Tuning a nanobody against a putative pterin-4-alpha-carbinolamine dehydratase

The target is a putative pterin-4-alpha-carbinolamine dehydratase from Alphaproteobacteria.

Target sequence: MATKLTSEELNDAVGGLDGWTKVDGRDAIEKTFKFADFGAAFAFMTEVAAKADAMDHHPEWFNVYSTVKVTLATHDAGGVTGLDIELAKFMDAAA

Starting nanobody, numbered sequentially along the chain: QVQLQESGGGLVQPGGSLRLSCIASGRIDDDYVMGWFRQVPGKERTFVSGIFWADEKTYYVNSVKGRFTISRDRAKNTVYLQMNSLKPEDTAVYYCAALSLKPTKAYWGQGTQVTVSS

The predicted pose of the binder on its target:
């Protein structure tokens, strides 16, 4: 079972990420990814889905054309864990 | 759980046509986007075309607009790619993809070879 990050650990982890912010009123992080066109967004989402399956850890996300809005949290832990940070880093690299 | 099977690839002369089919086994819901990617040996898989299952909204990479048409048959659980005016640059392995948005899942076919050569 993944362990929920402390407030200090979360602040440090988010500070080390590019463009991720904490969600107001929820222990979660979020980022909006913007792509040149739908094809780029589709390719990004399919690559992330494969990683998410391998981790058994999936994003909450929303796609409109070339934009993908992502929220990460670990339901079983009630907040953000190292799994969310790992997936966030993967998404940044895949974008 | 979705499994995808492509067919319709082959060898064709420049200017010719092919129609690719991708049959999905399993349930395809309105939360799905289906599409085609292609891969030339030694290069990354790249987007060709996509279609939203619910409303059939379509997208194409610029290099195939006006030549390729994506469509779907809900009753046959099948996506098609009609490829007209084929060029040597279209030579690749074509992969069918299905992406569920809720929950997030991606599925790939095994690929079908398209070769455009005189």
């Amino acid at each position: 079972m993944a362990t929920k990050l402390t407030s200090e650990e979360l602040n440090d982890a988010v500070g080390g990420l590019d463009g991720w912010t904490k969600v107001d009123g929820r222990d979660a992080i979020e980022k909006t990814f913007k792509f040149a066109d739908f094809g780029a967004a589709f390719a990004f989402m399919t690559e992330v889905a494969a990683k998410a399956d391998a981790m058994d850890h999936h994003p909450e996300w929303f796609n409109v054309y070339s934009t993908v809005k992502v929220t990460l949290a670990t339901h079983d832990a009630g907040g953000v864990t190292g799994l969310d940070i790992e997936l966030a880093k993967f998404m940044d690299a895949a974008a | 759980q979705v499994q995808l099977q492509e067919s319709g690839g082959g060898l064709v002369q420049p200017g010719g046509s092919l129609r690719l089919s991708c049959i999905a086994s399993g349930r395809i819901d309105d939360d799905y986007v289906m599409g085609w990617f292609r891969q030339v040996p030694g290069k990354e898989r790249t987007f060709v075309s996509g279609i939203f299952w619910a409303d059939e909204k379509t997208y194409y990479v610029n290099s195939v607009k006006g030549r390729f048409t994506i469509s779907r048959d809900r009753a046959k659980n099948t996506v098609y790619l009609q490829m007209n005016s084929l060029k040597p640059e279209d030579t690749a392995v074509y992969y069918c993809a299905a992406l569920s948005l809720k929950p997030t899942k991606a599925y790939w076919g095994q690929g079908t070879q398209v070769t455009v050569s005189s």

Every structure and binding effect here is a computed prediction, not a measurement.

Consider p.Thr104Ala, in the nanobody's CDR3 loop. Does it raise, lower, or preserve predicted binding? Result: It raises it. Thr104 touches target Ala49 and Trp61 and hydrogen-bonds to the latter. Alanine gives up that bond and rests on Pro59 and Trp61, while the backbone of binder Leu101 gains a hydrogen bond to Trp61. The smaller side chain may let the loop settle better. This variant becomes the parent sequence, the best design so far and the base for further replacements.

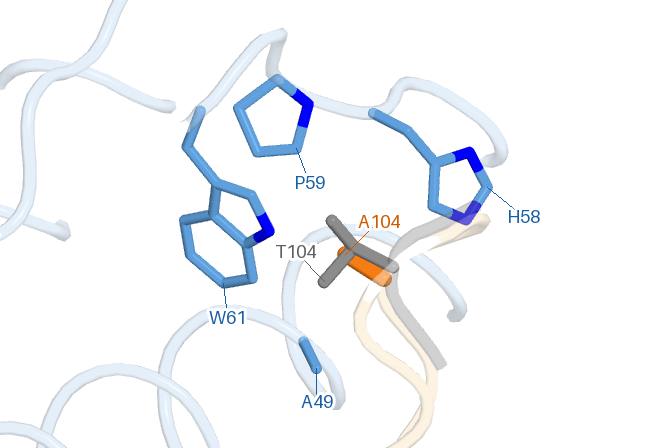
Position 104 with p.Thr104Ala near Ala49, Pro59 and Trp61, showing the old side chain in gray, the new in orange and target residues in blue. The close-ups each come from a single predicted structure, whose polar contacts are dashed; the text follows the consensus of the predictions, so the two can differ.

Is there any predicted binding penalty from p.Ala106Leu, also in CDR3? Result: Yes, a penalty. Both residues touch target Thr46. Binder Leu101 gains contact with target Trp61 but leaves Met45, and binder Phe37 leaves Ala43. Leucine may be long enough to nudge the nanobody out of position. The parent sequence keeps alanine.

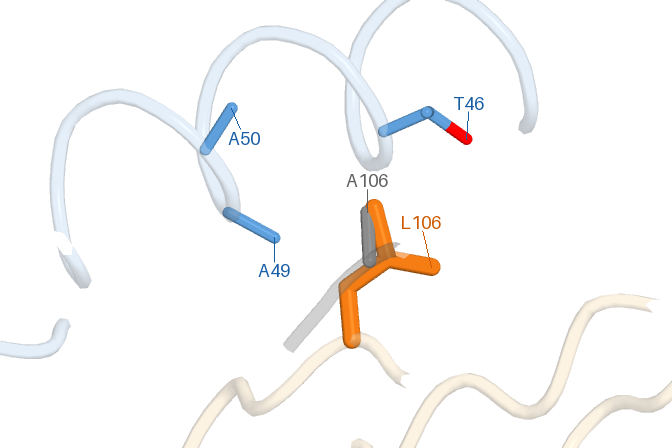
The p.Ala106Leu replacement beside target Thr46, Ala49 and Ala50.

What is the expected affinity change for the CDR2 variant p.Phe52Ser? Result: None to speak of. Phe52 lies against target Phe38, whereas serine finds no lasting partner. In CDR3, Leu99 picks up target Thr46 and Leu101 loses Met45. The aromatic contact seems dispensable, but with nothing gained, Phe52 stays.

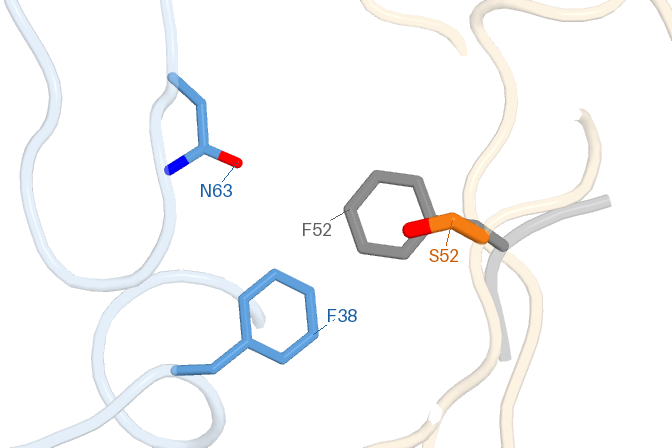
The p.Phe52Ser replacement with target Phe38 and Asn63.

Does the CDR2 variant p.Tyr59Trp still hold the modelled target as well as before? Result: No, it holds on less well. Tyr59 meets both Phe38 and Tyr65 on the target. Tryptophan keeps only Phe38, and a new contact between binder Phe37 and target Thr46 does not compensate. The larger ring probably fits this aromatic patch poorly, and tyrosine is retained.

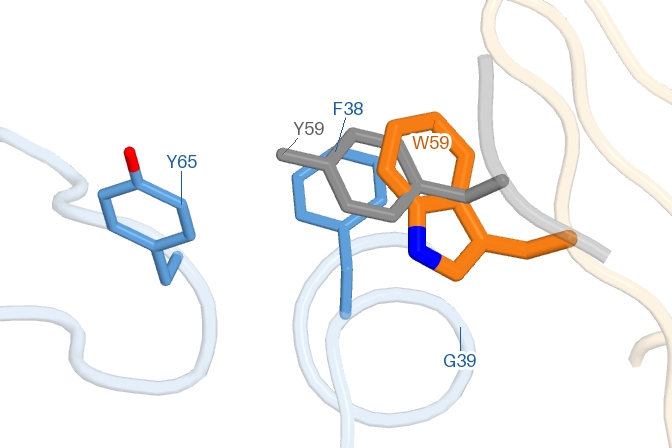
The p.Tyr59Trp replacement near target Phe38 and Tyr65.

Does p.Leu99Phe, in CDR3, do anything to predicted binding? Result: Yes, it weakens it sharply. Leu99 nestles against Phe42 and Met45 on a target helix. With phenylalanine, no reliable binding arrangement emerges, so there are no new contacts to inspect. A rigid ring may not fit where leucine does. The replacement is dropped.

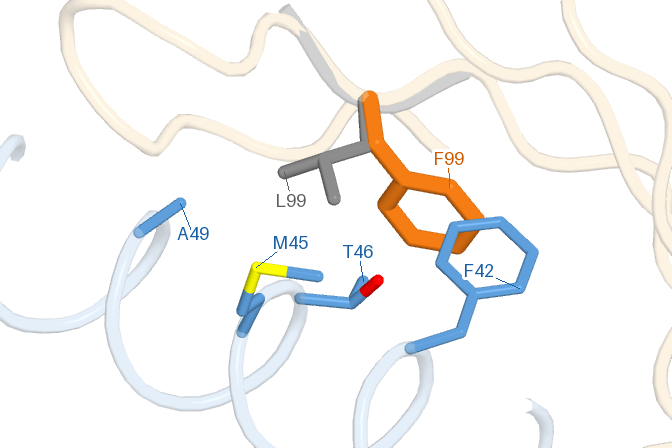
The p.Leu99Phe variant laid onto the parent's pose, with target Phe42 and Met45.

Consider p.Gly50Leu, in CDR2. Does modelled binding rise, fall, or hold steady? Result: It falls steeply. Binder Gly50 only grazes target Phe42, and the leucine variant cannot be placed on the target with confidence. What looks like a gap to fill may be room that the surrounding rings need. Glycine stays.

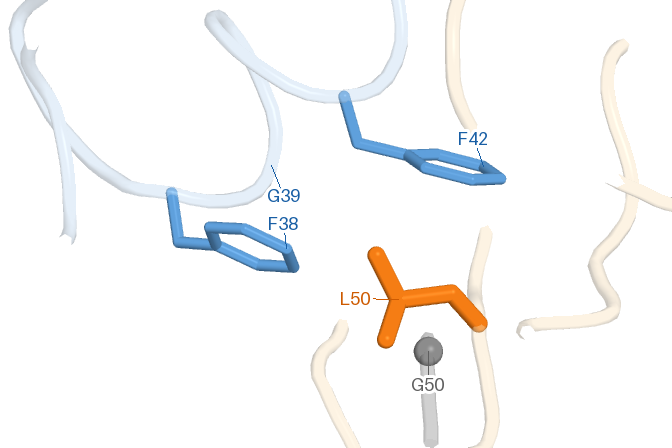
The p.Gly50Leu replacement near target Phe38 and Phe42.

Is there a predicted cost to p.Leu99Ile, in CDR3? Result: Yes, a heavy one. Leucine's fit against target Phe42 and Met45 gives way to an uncertain complex. Isoleucine is the same size but branches nearer the backbone, which suggests that shape matters here as well as hydrophobicity. The parent sequence is unchanged.

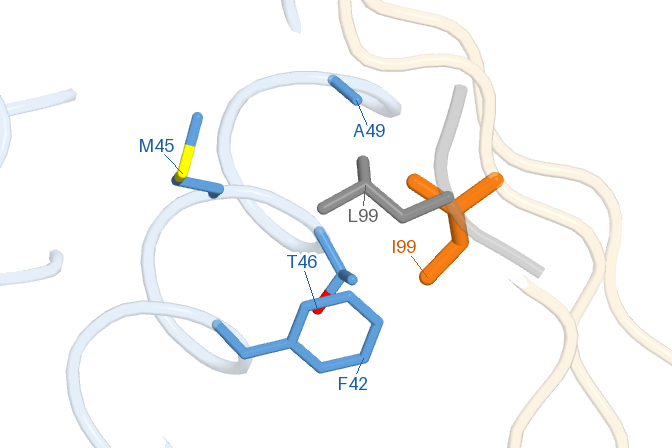
The p.Leu99Ile replacement facing target Phe42 and Met45.

How is affinity expected to change with p.Val33Ile, in CDR1? Result: A large increase. Both side chains touch target Phe38 and Phe42, and isoleucine's extra carbon plausibly fills the space against these rings more snugly. Elsewhere, binder Leu99 gains target Thr46, Lys105 packs against Asp53, and Leu101 lets go of Met45. This variant is the new parent sequence.

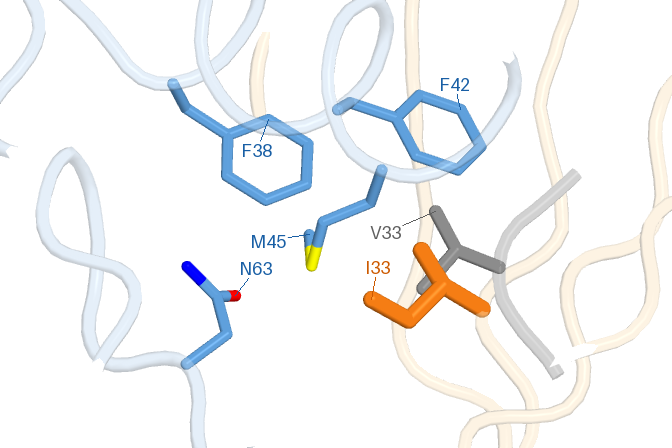
The p.Val33Ile replacement against target Phe38 and Phe42.

Is the CDR3 variant p.Leu101Val predicted to grip the target as well as its parent? Result: No, far less well. Leu101 both leans on Trp61, in a target strand, and hydrogen-bonds to it through the backbone. Valine keeps the touch but loses the bond, perhaps because branching so close to the backbone shifts the loop. Leucine remains.

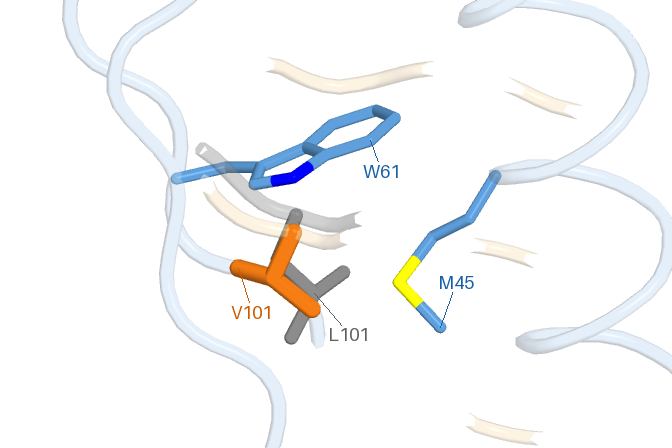
The p.Leu101Val replacement with target Met45 and Trp61.

Does p.Gly50Trp, in CDR2, affect computed binding at all? Result: Yes, it weakens it greatly. Gly50 has no consistent target contact in this parent, and tryptophan leaves the nanobody without a convincing docked position. As with leucine, crowding is the likely cause, and glycine is kept.

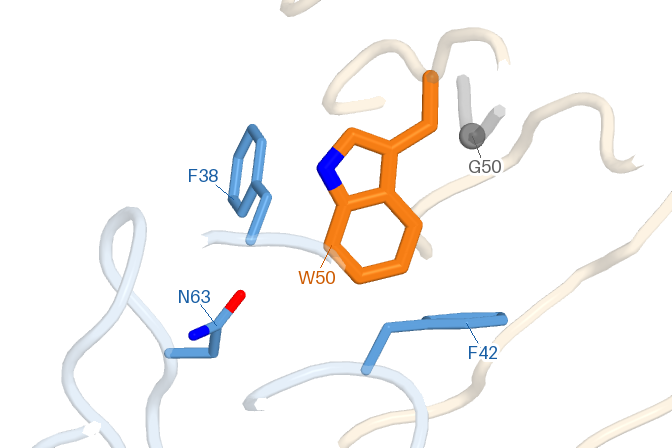
The p.Gly50Trp replacement near target Phe38 and Phe42.

Consider p.Ala104Pro, in CDR3. Does it raise, lower, or preserve predicted affinity? Result: It lowers it substantially. By now Ala104 touches target Ala49, Pro59 and Trp61, and its backbone hydrogen-bonds to His58. Proline contacts His58, Pro59 and Trp61 but loses Ala49 and the bond. Binder Pro103 also leaves His58, though Leu101 regains Met45. Proline's constrained backbone, with no amide hydrogen, may explain the loss. Alanine stays.

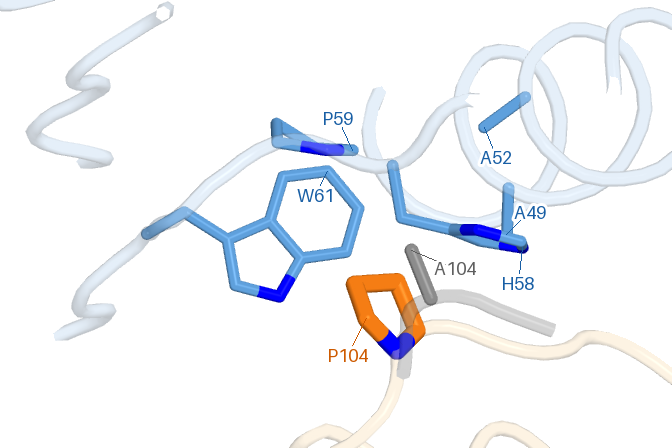
The p.Ala104Pro replacement among target Ala49, His58, Pro59 and Trp61.

Does p.Ile33Pro, in CDR1, carry a modelled binding penalty? Result: Yes, a severe one. Proline still touches target Phe38 and Phe42, and the losses appear in CDR3. Binder Leu101 and Ala104 lose their backbone hydrogen bonds to Trp61 and His58, and Ala104 leaves Ala49. Position 33 may therefore help brace the neighbouring loop. Isoleucine is retained.

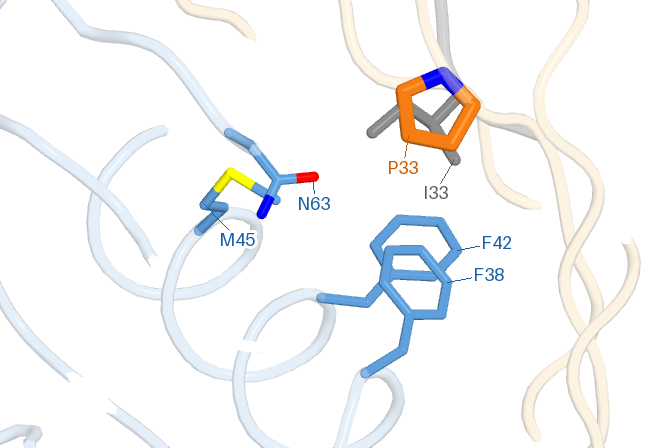
The p.Ile33Pro replacement beside target Phe38 and Phe42.

What is the expected affinity change for the CDR3 variant p.Ala106Val? Result: An increase. Alanine reaches only target Thr46, while valine also covers Ala49 and Ala50 on the next helical turn, although binder Leu99 loses Thr46. A compact branched group seems to suit this shallow surface, where the longer leucine added no partners of its own. This variant becomes the parent sequence.

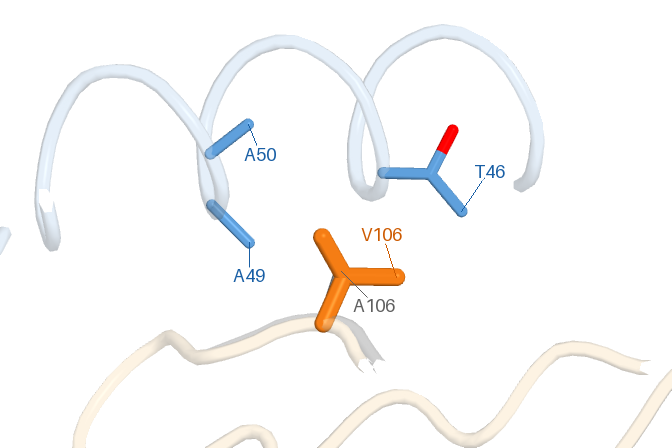
The p.Ala106Val replacement against target Thr46, Ala49 and Ala50.

With Ile33 and Val106 now in place, does a p.Leu99Ile variant hold on as well in the prediction? Result: No, it does much worse. Leu99 still rests on target Phe42 and Met45, and isoleucine again yields no dependable complex. The apparent need for leucine's shape survives the other replacements, so it stays.

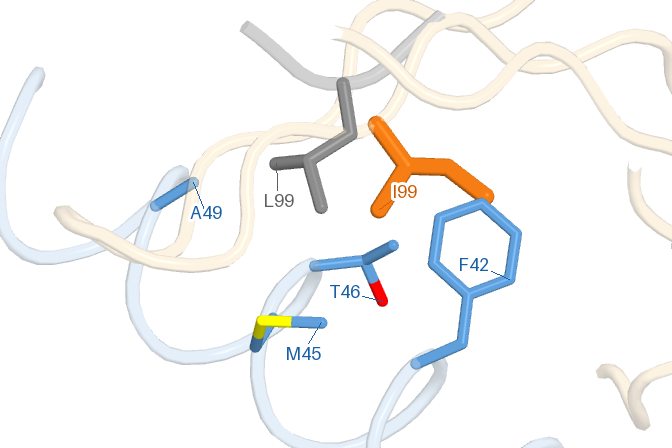
The p.Leu99Ile variant laid onto the parent's pose, with target Phe42 and Met45.

Does p.Ala104Arg, in CDR3, make any difference to predicted binding? Result: Yes, it weakens it drastically. Alanine tucks among target Ala49, Pro59 and Trp61 while bonding to His58, but the arginine variant has no trustworthy placement. A long, charged side chain probably cannot fit this small, largely nonpolar niche. It is not carried forward.

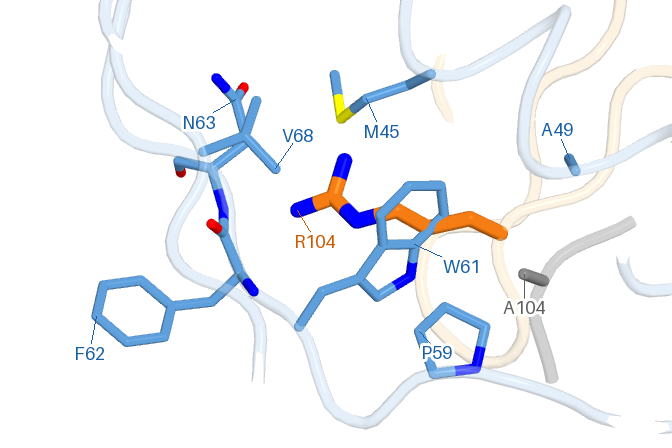
The p.Ala104Arg variant laid onto the parent's pose, with target Ala49, Pro59 and Trp61.

Consider p.Lys105Leu, in CDR3. Does computed binding go up, go down, or stay level? Result: It stays about level. Lys105 forms a salt bridge with target Asp53 in the starting design, but in this parent simply lies against it. Leucine keeps that contact and adds His58, so the positive charge appears unnecessary. The parent sequence keeps lysine.

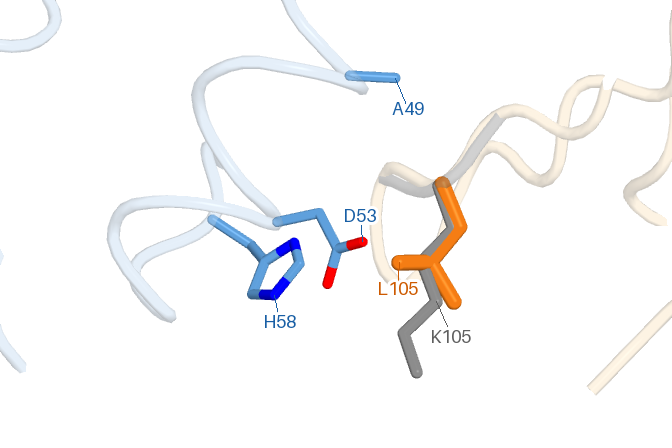
The p.Lys105Leu replacement near target Asp53 and His58.

Is there any predicted penalty from p.Ile33Leu, in CDR1? Result: Yes, there is. Leucine touches the same target residues, Phe38 and Phe42, so the contacts do not explain the drop. Isoleucine's branching may simply fit better, and it stays.

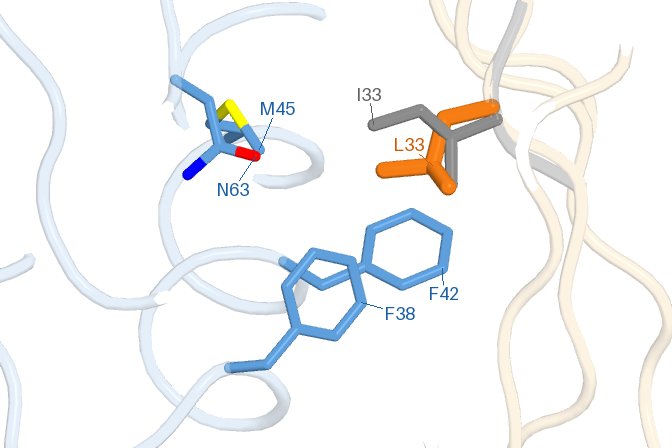
The p.Ile33Leu replacement against target Phe38 and Phe42.

What change in affinity is expected from p.Lys105Ser, in CDR3? Result: Essentially none. Serine trades lysine's packing against target Asp53 for a hydrogen bond to it. Charged, nonpolar and small polar residues all fare alike here, suggesting a tolerant position. Lysine is kept.

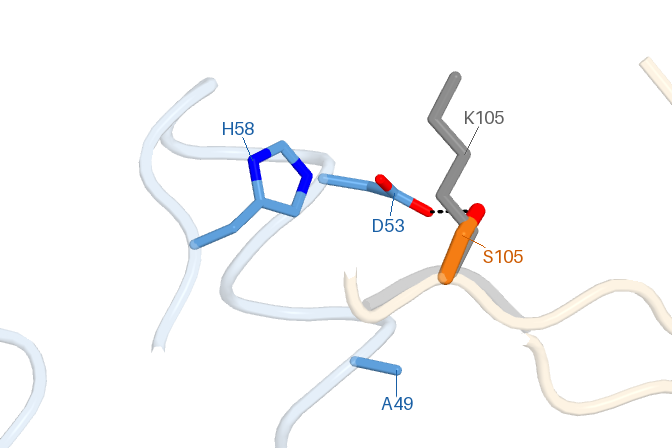
The p.Lys105Ser replacement with target Asp53 and His58.

The best design overall combines p.Val33Ile, p.Thr104Ala and p.Ala106Val. It is predicted to bind far better than the starting nanobody, with a confidently modelled interface.

Final sequence: QVQLQESGGGLVQPGGSLRLSCIASGRIDDDYIMGWFRQVPGKERTFVSGIFWADEKTYYVNSVKGRFTISRDRAKNTVYLQMNSLKPEDTAVYYCAALSLKPAKVYWGQGTQVTVSS

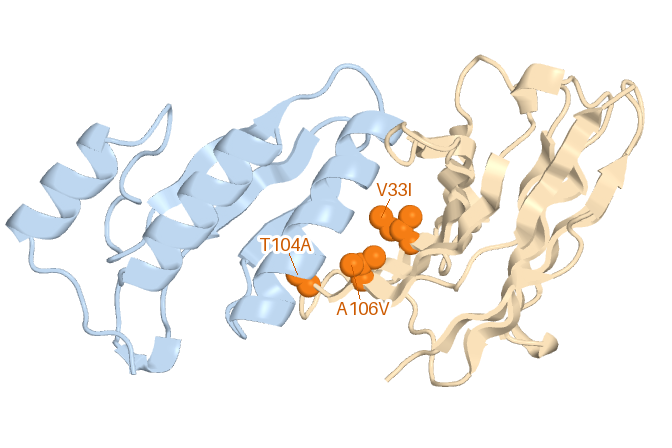
The final complex, with the target in pale blue, the binder in pale orange and the side chains that differ from the start as orange spheres.

The predictions favor closely fitted hydrophobic side chains along the target's helical face, from Phe38 to Ala50. On the binder, that means isoleucine at 33 against Phe38 and Phe42, leucine at 99 against Phe42 and Met45, and valine at 106 over Thr46, Ala49 and Ala50. Tyrosine at 59 spans Phe38 and Tyr65. Framework residues Phe37, Phe47 and Trp108 also cover the helix, though their importance is untested.

Beside the helix, the models favor a CDR3 whose backbone hydrogen-bonds to target Trp61 and His58, with leucine at 101 and a small alanine at 104. Binder positions 52 and 105 appear more forgiving. They disfavor bulk at 50, proline at 33 or 104, arginine at 104, and larger residues such as tryptophan at 59, phenylalanine at 99 or leucine at 106. Even conservative replacements call for care, since leucine at 33, isoleucine at 99 and valine at 101 all lower predicted binding.